How does a small protein hold on to a surface that is greasy in some places and charged in others? That is the problem posed by DUF6265 domain-containing protein from Microscilla. The binder here is a nanobody, a single antibody domain that reaches its target mainly through three loops, CDR1, CDR2 and CDR3. Both chains are numbered sequentially from their first residue.

Target sequence: MRWISQWLATGCLVFITLSFGYGQMLNKLPTDKFFNQIVGTWKLNNRPVLEQWTQATSGSFQARVLDLSKGDSTFTETIRVIKDKGQVCFVAKVLEQNDGKPIKFRLAKKRKKKVIFINEKHDFPQKIEYRLKNTQTLQVQISGVVRKKVRKITFVYQRIK

Starting nanobody: QVQLVESGGGLVQAGGSLRLSCAASRRTRDLSGMAWFRQAPGKEREFVAKINTRSGTTTYGDSVKGRFTISRDNAEYLVYLQMDSLKPEDTAVYYCAASPGGFGLNFEELFFYWGQGTQVTVSS

Predicted starting complex, target first:
């Protein structure tokens, strides 16, 4: 009786372990292919600013923005890409603005090399575009209508890691 | 339309103090952040100080930290820059600026409203 139980338990554990591993990989977002390409550290052209993208163990993508000119190297902004109420959201938290309150932008467009997030109710920006120009160059555009005038600001980053 | 008007510039001896004012044409709480920038002759414009107009949170450039103080009035139409322990290198045109929205970065491109500037001259 004991020898039969050991063989059945061993076989069950192998299958359970494999099935459990696959179950942990199921929580994917449609933007994951884009954000996986930008994992790493990005240096803003002509400015002492870094944007660092990572993937958490949950599989979700996140970033922090660091302003190296401040002397203490503290981050100035955090970014998370989450699913909220069936929508992919870009969630930005600026420590020194909006009292650290997160601002959500919903996914408007995704492509292999581009994602666009929008929040029509935000003062500025109302639109955030990430575009991977090549494996070493990331362009971030922020835009919106401010006092009936279209404003657009472009940041160009080079990969350093 | 937002109008910003600086005042309080002038000539001051090294070690002295000066207070700049920025009058806004609308309540400062309706603007996400207000800042002071300065430009010395032959130099690029540099960030001096910023105040979040709702929370009162302040940020300073490294060259002025501990000597300058940004504040706002109770009526929320004025922003001040108190400049203490002034040095000749503080000589510049000082600009008031405002931003409707926020990033943690203090780049001049993120500020859409600007005053005409006020001259500060610090003599030795």
């Amino acid at each position: 009786m004991r020898w039969i139980s050991q063989w059945l338990a061993t076989g069950c554990l192998v299958f359970i372990t494999l099935s459990f591993g696959y179950g942990q990989m199921l929580n994917k977002l449609p933007t994951d292919k884009f954000f996986n390409q930008i994992v790493g550290t990005w240096k803003l052209n002509n400015r002492p600013v870094l944007e660092q993208w990572t993937q958490a163990t949950s599989g979700s993508f996140q970033a922090r923005v660091l302003d190296l000119s401040k002397g203490d190297s503290t981050f100035t902004e955090t970014i998370r890409v989450i699913k909220d109420k069936g929508q992919v959201c870009f969630v930005a938290k600026v420590l020194e603005q909006n009292d650290g309150k997160p601002i959500k932008f919903r996914l408007a467009k995704k492509r292999k090399k581009k994602v666009i997030f929008i929040n029509e109710k935000h003062d500025f920006p109302q639109k955030i575009e990430y575009r991977l120009k090549n494996t070493q160059t990331l362009q971030v555009q922020i835009s919106g209508v401010v006092r009936k005038k279209v404003r657009k600001i472009t940041f160009v980053y080079q990969r350093i890691k | 339309q937002v109008q910003l008007v600086e005042s309080g510039g002038g000539l001051v001896q090294a070690g002295g103090s000066l207070r700049l004012s920025c009058a806004a044409s609308r309540r400062t709480r309706d603007l996400s952040g207000m800042a002071w920038f300065r430009q010395a002759p032959g130099k690029e414009r540099e960030f001096v100080a910023k105040i979040n107009t709702r929370s009162g949170t302040t940020t300073y450039g490294d060259s002025v930290k501990g000597r300058f103080t940004i504040s706002r009035d109770n009526a929320e139409y004025l922003v001040y820059l108190q400049m203490d322990s002034l040095k000749p290198e503080d000589t510049a045109v000082y600009y008031c600026a405002a931003s409707p929205g926020g990033f943690g970065l203090n780049f001049e491109e993120l500020f859409f409203y600007w005053g005409q500037g006020t001259q500060v001259t610090v003599s030795s």

The target's site has oily side chains, among them Val49, Phe124, Ile142, Val146, Ile153 and Phe155. Around them lie basic residues (Arg47, Arg147, Arg151) and acidic ones (Glu96, Asp99, Asp123). A binder has to bury grease against grease and also place its charges opposite the right partners.

Structures and outcomes alike are computed, not measured: each effect on binding comes from a structure prediction model's own scoring of the interface. Each trial substitutes one or two nanobody residues in the reference, the best design so far, which at first is the starting nanobody. A substituted design becomes the new reference only if it is predicted to bind more tightly.

What happens when two CDR3 residues change together, with glycine in place of Pro100 and aspartate in place of Glu109?

The double substitution is predicted to bind much more weakly, so the reference stays. In the reference, Pro100 rests against the target's Phe124 and Val146, while Glu109 forms a salt bridge with Arg47. Afterwards the model offers no reliable placement for either new residue. Glycine has no side chain to bury and aspartate is shorter than glutamate, so either change could contribute; the trial cannot separate them.

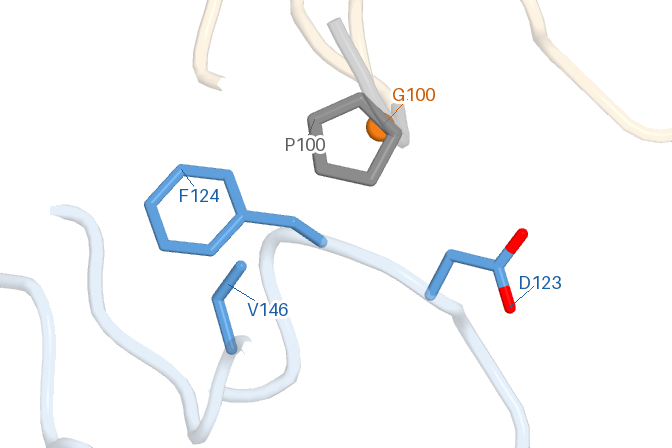
Glycine in place of Pro100, near the target's Asp123, Phe124 and Val146; the old side chain is gray, the new one orange and the target's residues blue. Here and below, any dashes link polar atoms that lie close in one sampled model; the description keeps to bonds found in a majority of the models.

Ser55 sits in CDR2, close to the target's Asp99. What does asparagine in place of Ser55 do?

It leaves predicted binding about level, and the reference is unchanged. Serine lies against Asp99; asparagine gives that up for a light touch on Gln97 and Asn98. One modest polar contact is probably being exchanged for another of similar worth.

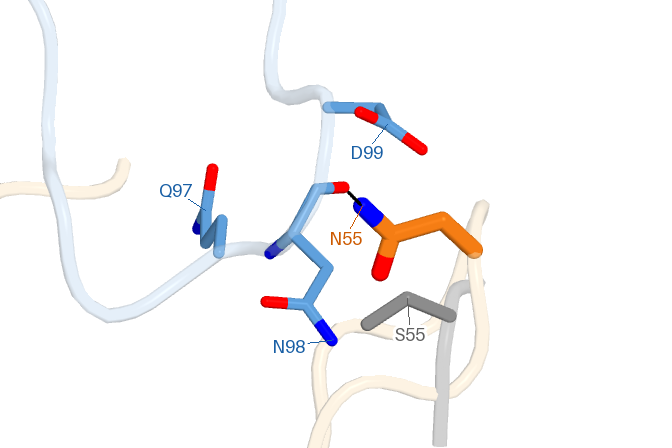
Asparagine in place of Ser55, with the target's Gln97, Asn98 and Asp99.

Leucine and isoleucine have the same atoms, branched differently. Does it matter if isoleucine stands in place of Leu105, in the middle of CDR3?

The isoleucine design is a poorer predicted binder, and the reference is kept. Isoleucine still packs against the target's Val49, and the binder's Asn52 even gains a hydrogen bond to the backbone of Glu96. Elsewhere, Pro100 loses its contact with Val146. The likely reason is shape: equal greasiness does not guarantee an equal fit.

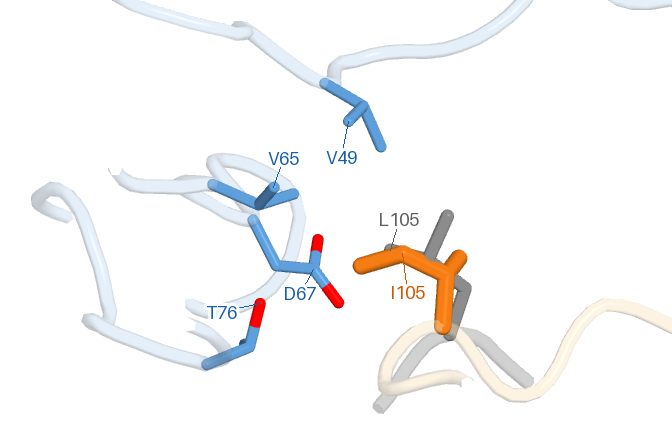
Isoleucine in place of Leu105, with the target's Val49, Val65, Asp67 and Thr76.

Glu109, in CDR3, carries a negative charge. What follows from lysine in place of Glu109, which makes that charge positive?

Lysine is predicted to weaken binding greatly, so the reference does not move. Glu109 pairs with the target's Arg47 in a salt bridge. With lysine, the model finds no dependable pose, so there are no new contacts to read. Two positive charges repel, which is probably the trouble here.

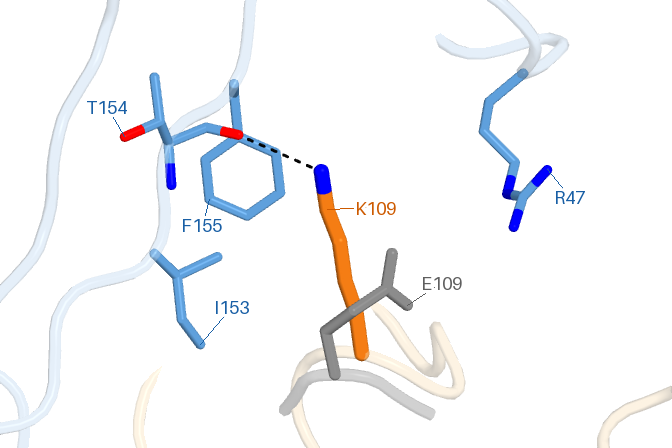
Lysine in place of Glu109, with the target's Arg47, Ile153, Thr154 and Phe155.

Phe103 is another CDR3 residue, large and oily. How does the interface respond to histidine in place of Phe103?

This design is predicted to bind more weakly, and the reference remains. Phe103 packs on the target's Pro125 and Ile142, whereas histidine only grazes Val94, Gln97 and Phe124. The whole pose shifts. New contacts form through Gln1, Arg54 and Tyr113, but Lys50 loses its salt bridge with Glu96, Pro100 lets go of Val146 and Leu105 of Val49. Histidine is smaller and more polar, so it is probably a weaker anchor on this oily patch.

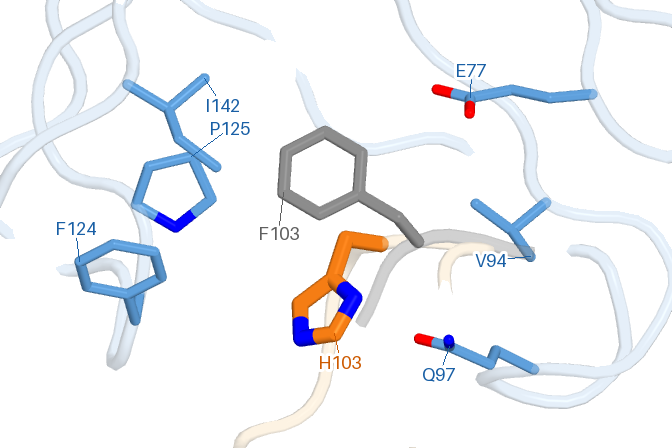
Histidine in place of Phe103, with the target's Glu77, Val94, Gln97, Phe124, Pro125 and Ile142.

Near the end of CDR3 lies Phe112. What if the side chain is removed altogether, with glycine in place of Phe112?

Predicted binding becomes far weaker, and the reference holds. The phenylalanine packs on four target residues: Phe124, Val146, Arg151 and Ile153. Glycine can replace none of that contact, and the model no longer settles on a trustworthy pose. Loss of buried oily surface is the probable cause.

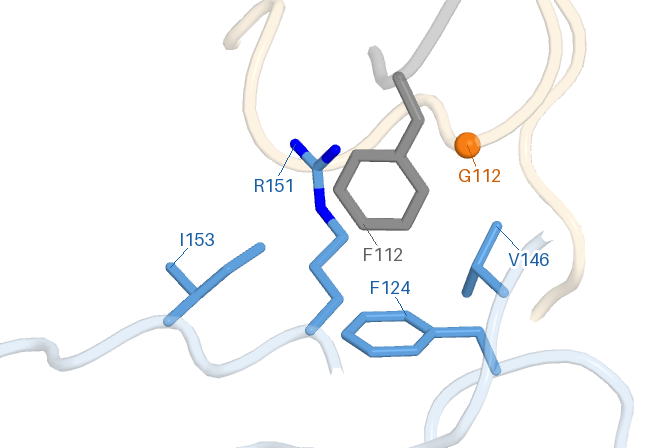
Glycine in place of Phe112, with the target's Phe124, Val146, Arg151 and Ile153.

The next trial pairs two substitutions: glutamine in place of Thr59 in CDR2, and tryptophan in place of Phe107 in CDR3. How does the pair fare?

Together they make a poorer predicted binder, leaving the reference as it was. Thr59 had a hydrogen bond to the target's Glu96, and Gln59 has no steady contact. Trp107 keeps all of Phe107's neighbors: Leu44, Arg47, Val49 and Phe155. Yet the pose shifts, and the Lys50 salt bridge with Glu96 is lost, as are Pro100's contact with Val146 and Leu105's with Val49. New salt bridges from Arg26 to Asp123 and Arg29 to Asp99 do not appear to compensate. Which substitution matters more is unresolved.

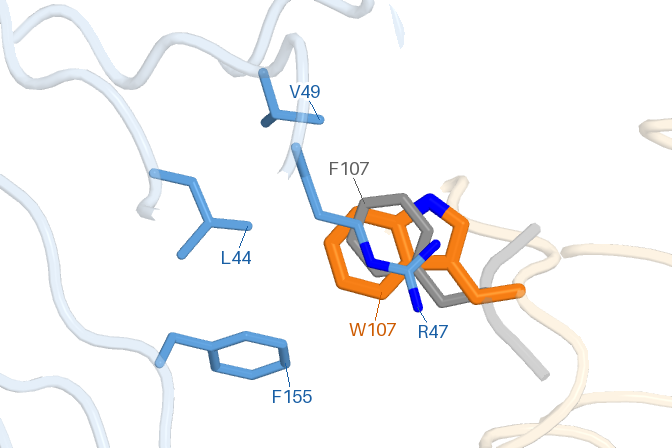
Tryptophan in place of Phe107, with the target's Leu44, Arg47, Val49 and Phe155.

Tyrosine is phenylalanine plus one hydroxyl group. Can tyrosine take the place of Phe112?

It is predicted to bind much more weakly, and the reference stands. Phe112's contacts with Phe124, Val146, Arg151 and Ile153 cannot be traced to the new residue, because the model gives no confident placement. The ring is retained, so the added polar group is the likely burden in a largely oily setting.

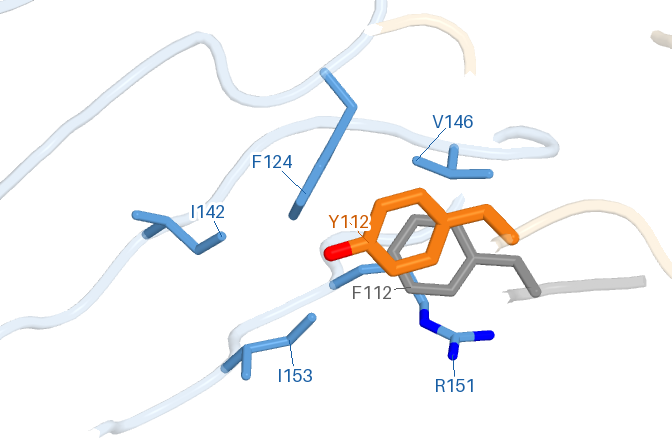
Tyrosine in place of Phe112, with the target's Phe124, Ile142, Val146, Arg151 and Ile153.

Gly102 lies in CDR3 and makes only slight contact with the target's Val94 and Phe124. What does asparagine in place of Gly102 bring?

The asparagine design is predicted to bind more tightly and becomes the new reference. Asn102 forms a hydrogen bond to Glu96, where glycine had no side chain to offer. Thr57 also gains a hydrogen bond to Glu96, and Val2 and Arg26 now pack on Arg147. There are costs: Lys50's salt bridge with Glu96 and Phe107's contact with Phe155 disappear. A polar side chain facing an acidic residue plausibly explains part of the gain.

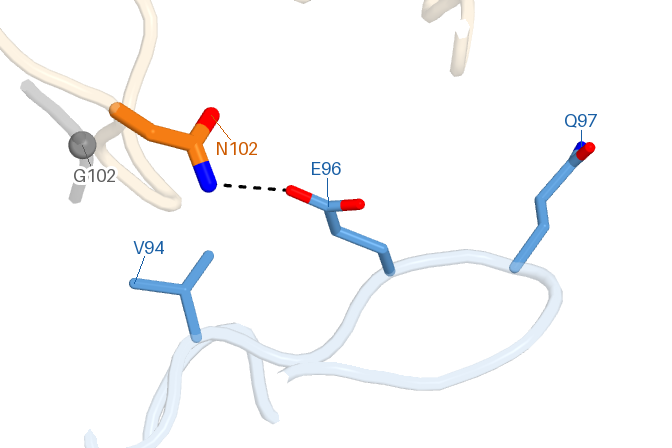
Asparagine in place of Gly102, with the target's Val94, Glu96 and Gln97.

In this reference Phe107 packs on the target's Leu44, Arg47 and Val49. What is the effect of leucine in place of Phe107?

Leucine is predicted to strengthen binding, so this design is carried forward. That may look odd, since Leu107 itself packs only on Arg47. Meanwhile the neighboring Glu108 gains a salt bridge with Arg47, though Thr57 loses its hydrogen bond to Glu96 and Leu110 its contact with Ile153. Perhaps the smaller side chain leaves more room for an acidic neighbor beside Arg47.

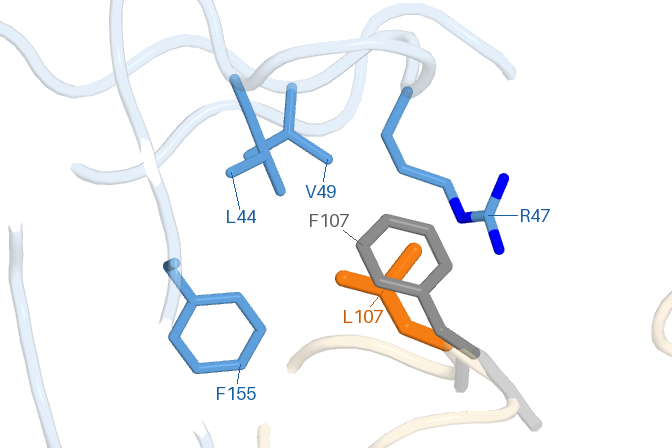
Leucine in place of Phe107, with the target's Leu44, Arg47, Val49 and Phe155.

Back to Phe112, now in the improved reference. Is leucine, oily but not aromatic, a workable stand-in for Phe112?

The leucine design is predicted to bind more weakly, and the reference is retained. Leu112 packs on Val146, Arg151 and Ile153, but the contact with Phe124 is gone. Leu105 gains a contact with Thr76, while Ser32 loses its hydrogen bond to Asp123. Leucine is smaller and lacks a ring, so it probably fills this spot less well.

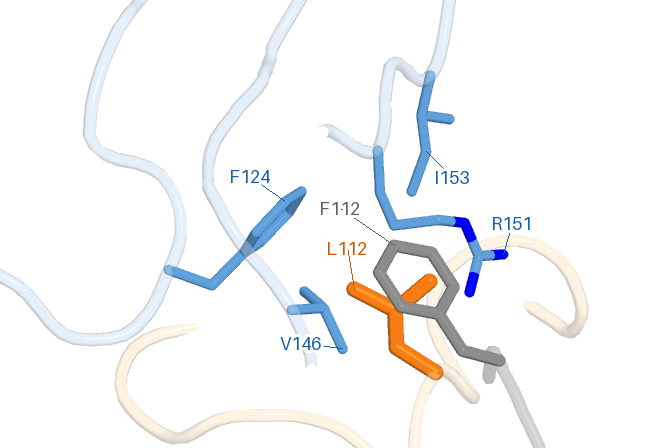
Leucine in place of Phe112, with the target's Phe124, Val146, Arg151 and Ile153.

Two CDR3 glycines change next: glutamine in place of Gly101 and aspartate in place of Gly104. What do the added side chains do?

This pair is predicted to weaken binding greatly, and the reference persists. The new residues do find contacts: Gln101 hydrogen-bonds to the target's His122, and Asp104 packs on Thr76, Val94 and Glu96, with hydrogen bonds involving Lys70 and the backbone of Glu96. But Asp104 also sits near the like charge of Glu96, a plausible source of strain. Arg26 loses its packing on Arg147, and Ser32 and Asn52 lose hydrogen bonds to Asp123 and Glu96. The two substitutions' effects remain entangled.

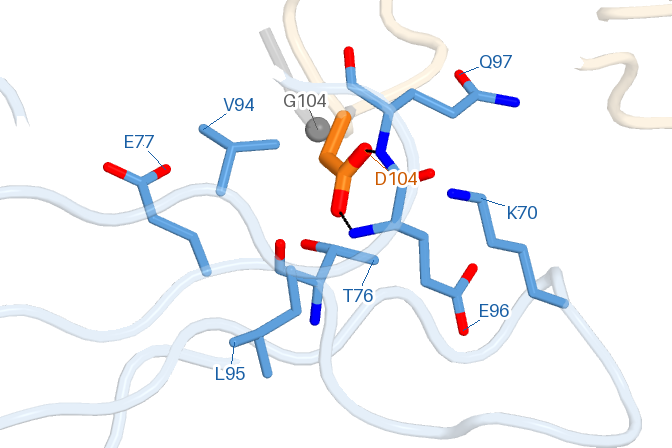
Aspartate in place of Gly104, with the target's Lys70, Thr76, Glu77, Val94, Leu95, Glu96 and Gln97.

CDR1 has been untouched so far. What comes of phenylalanine in place of Leu31 together with leucine in place of Gly33?

The pair is a better predicted binder and becomes the reference. The contacts do not explain why. Leu31 only brushed the target's Arg147 and Gly33 had no steady contact; neither replacement makes one either. Any benefit may be indirect, and it cannot be assigned to one residue.

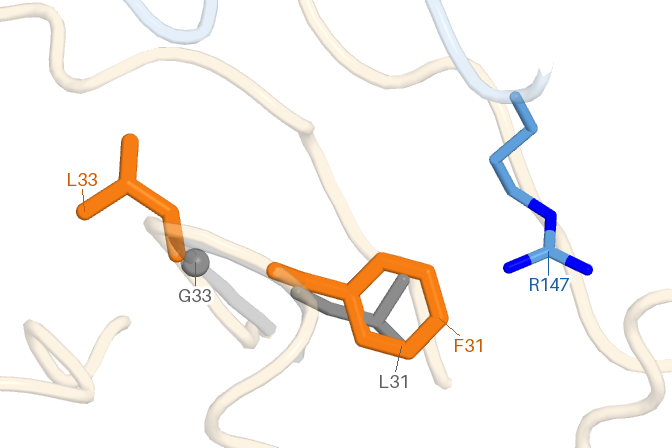
Phenylalanine in place of Leu31 and leucine in place of Gly33, with the target's Arg147.

Ser55 now hydrogen-bonds to Asp99. What happens with histidine in place of Ser55 and glutamine in place of Gly104?

The combination is predicted to bind more weakly, so the reference carries on. His55 merely touches Asp99, without the hydrogen bond. Gln104 packs on Thr76, Val94 and Glu96 and hydrogen-bonds to Glu96, so it gains contacts while the design as a whole loses ground. The lost bond at position 55 may contribute, but the pair cannot be untangled.

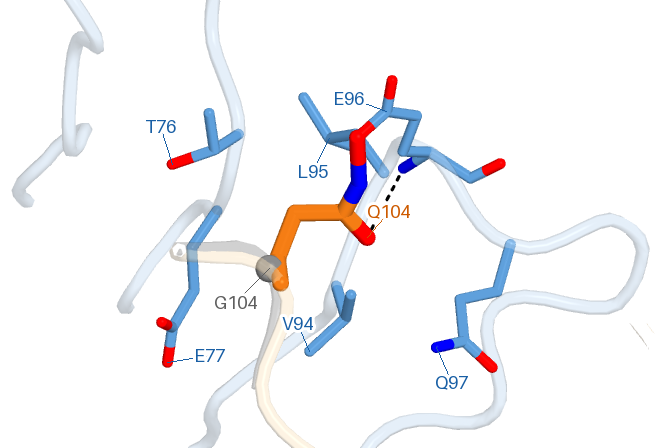
Glutamine in place of Gly104, with the target's Thr76, Glu77, Val94, Leu95, Glu96 and Gln97.

Asn102 holds its hydrogen bond to Glu96. How does a bulkier residue compare, with tyrosine in place of Asn102?

Predicted binding is about the same, and the reference is kept. Tyr102 packs on Val94 and Glu96 and hydrogen-bonds to Asp99, while Ser32 loses its hydrogen bond to Asp123. Both side chains can satisfy an acidic neighbor, so the gains and losses probably balance.

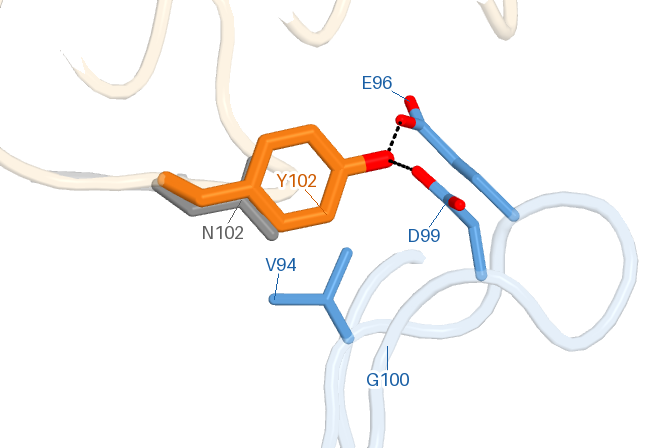
Tyrosine in place of Asn102, with the target's Val94, Glu96, Asp99 and Gly100.

Arg26, in CDR1, packs on the target's Arg147 despite their matching charges. What does tryptophan in place of Arg26 change?

Almost nothing: the design is predicted to bind about equally well, and the reference stays put. Trp26 still packs on Arg147 and removes the nearby like charge. Relief from that repulsion seems to bring no clear benefit here.

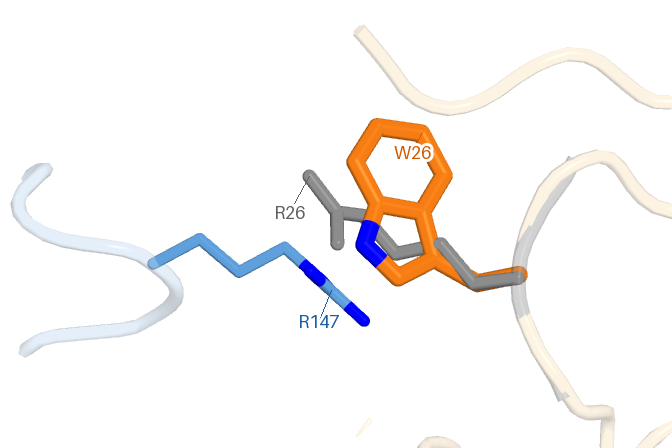
Tryptophan in place of Arg26, with the target's Arg147.

Leu105 now packs on both Val49 and Val65. Does phenylalanine in place of Leu105 use this oily pocket differently?

It is predicted to weaken binding, and the reference is not replaced. Phe105 keeps Val65 but loses Val49. The larger ring is probably a poorer fit than leucine.

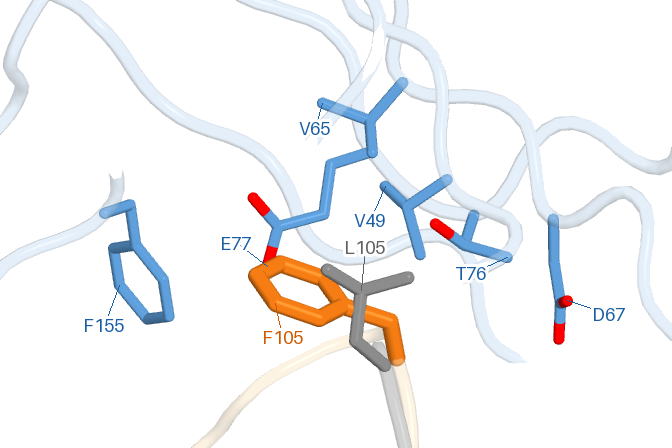
Phenylalanine in place of Leu105, with the target's Val49, Val65, Asp67, Thr76, Glu77 and Phe155.

The best design overall is therefore the reference set by the CDR1 pair. It carries Phe31, Leu33, Asn102 and Leu107, and is predicted to bind far more tightly than the starting nanobody.

Final nanobody: QVQLVESGGGLVQAGGSLRLSCAASRRTRDFSLMAWFRQAPGKEREFVAKINTRSGTTTYGDSVKGRFTISRDNAEYLVYLQMDSLKPEDTAVYYCAASPGNFGLNLEELFFYWGQGTQVTVSS

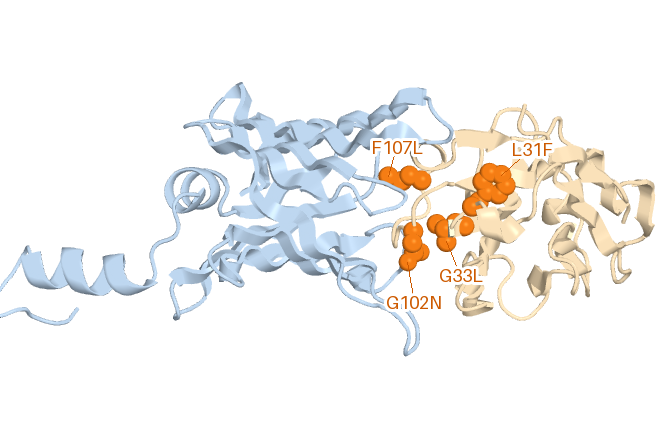
The whole final complex, with the target pale blue, the binder pale orange and the side chains that differ from the start shown as orange spheres.

What does this target want from a binder? The predictions favor an oily CDR3 core with acidic residues beside it. Position 112 is the most exacting: phenylalanine outdoes glycine, tyrosine and leucine, which points to a side chain that is large, aromatic and free of polar groups. Position 105 favors leucine over both isoleucine and phenylalanine, so shape counts as well as greasiness. At 103, phenylalanine is preferred to histidine, the only alternative tried.

Opposite the target's Arg47, the predictions favor negative charge. Glu109 should not become lysine; aspartate was tried only alongside the loss of Pro100, so its own effect is unknown. Leucine at 107 is favored over phenylalanine, while tryptophan was seen only with a second substitution. In the final model, Glu44, Glu108 and Glu109 all form salt bridges with Arg47.

Near the target's Glu96, a side chain at 102 that can hydrogen-bond is favored: asparagine improves on glycine, and tyrosine matches asparagine. An added acid close to Glu96 is best avoided. Gly104 is better left alone for now, since both designs that replaced it are predicted to be weaker, though each also carried another substitution. Positions 26 and 55 look more tolerant, at least toward tryptophan and asparagine respectively. The CDR1 pair is worth keeping, but its benefit remains unexplained.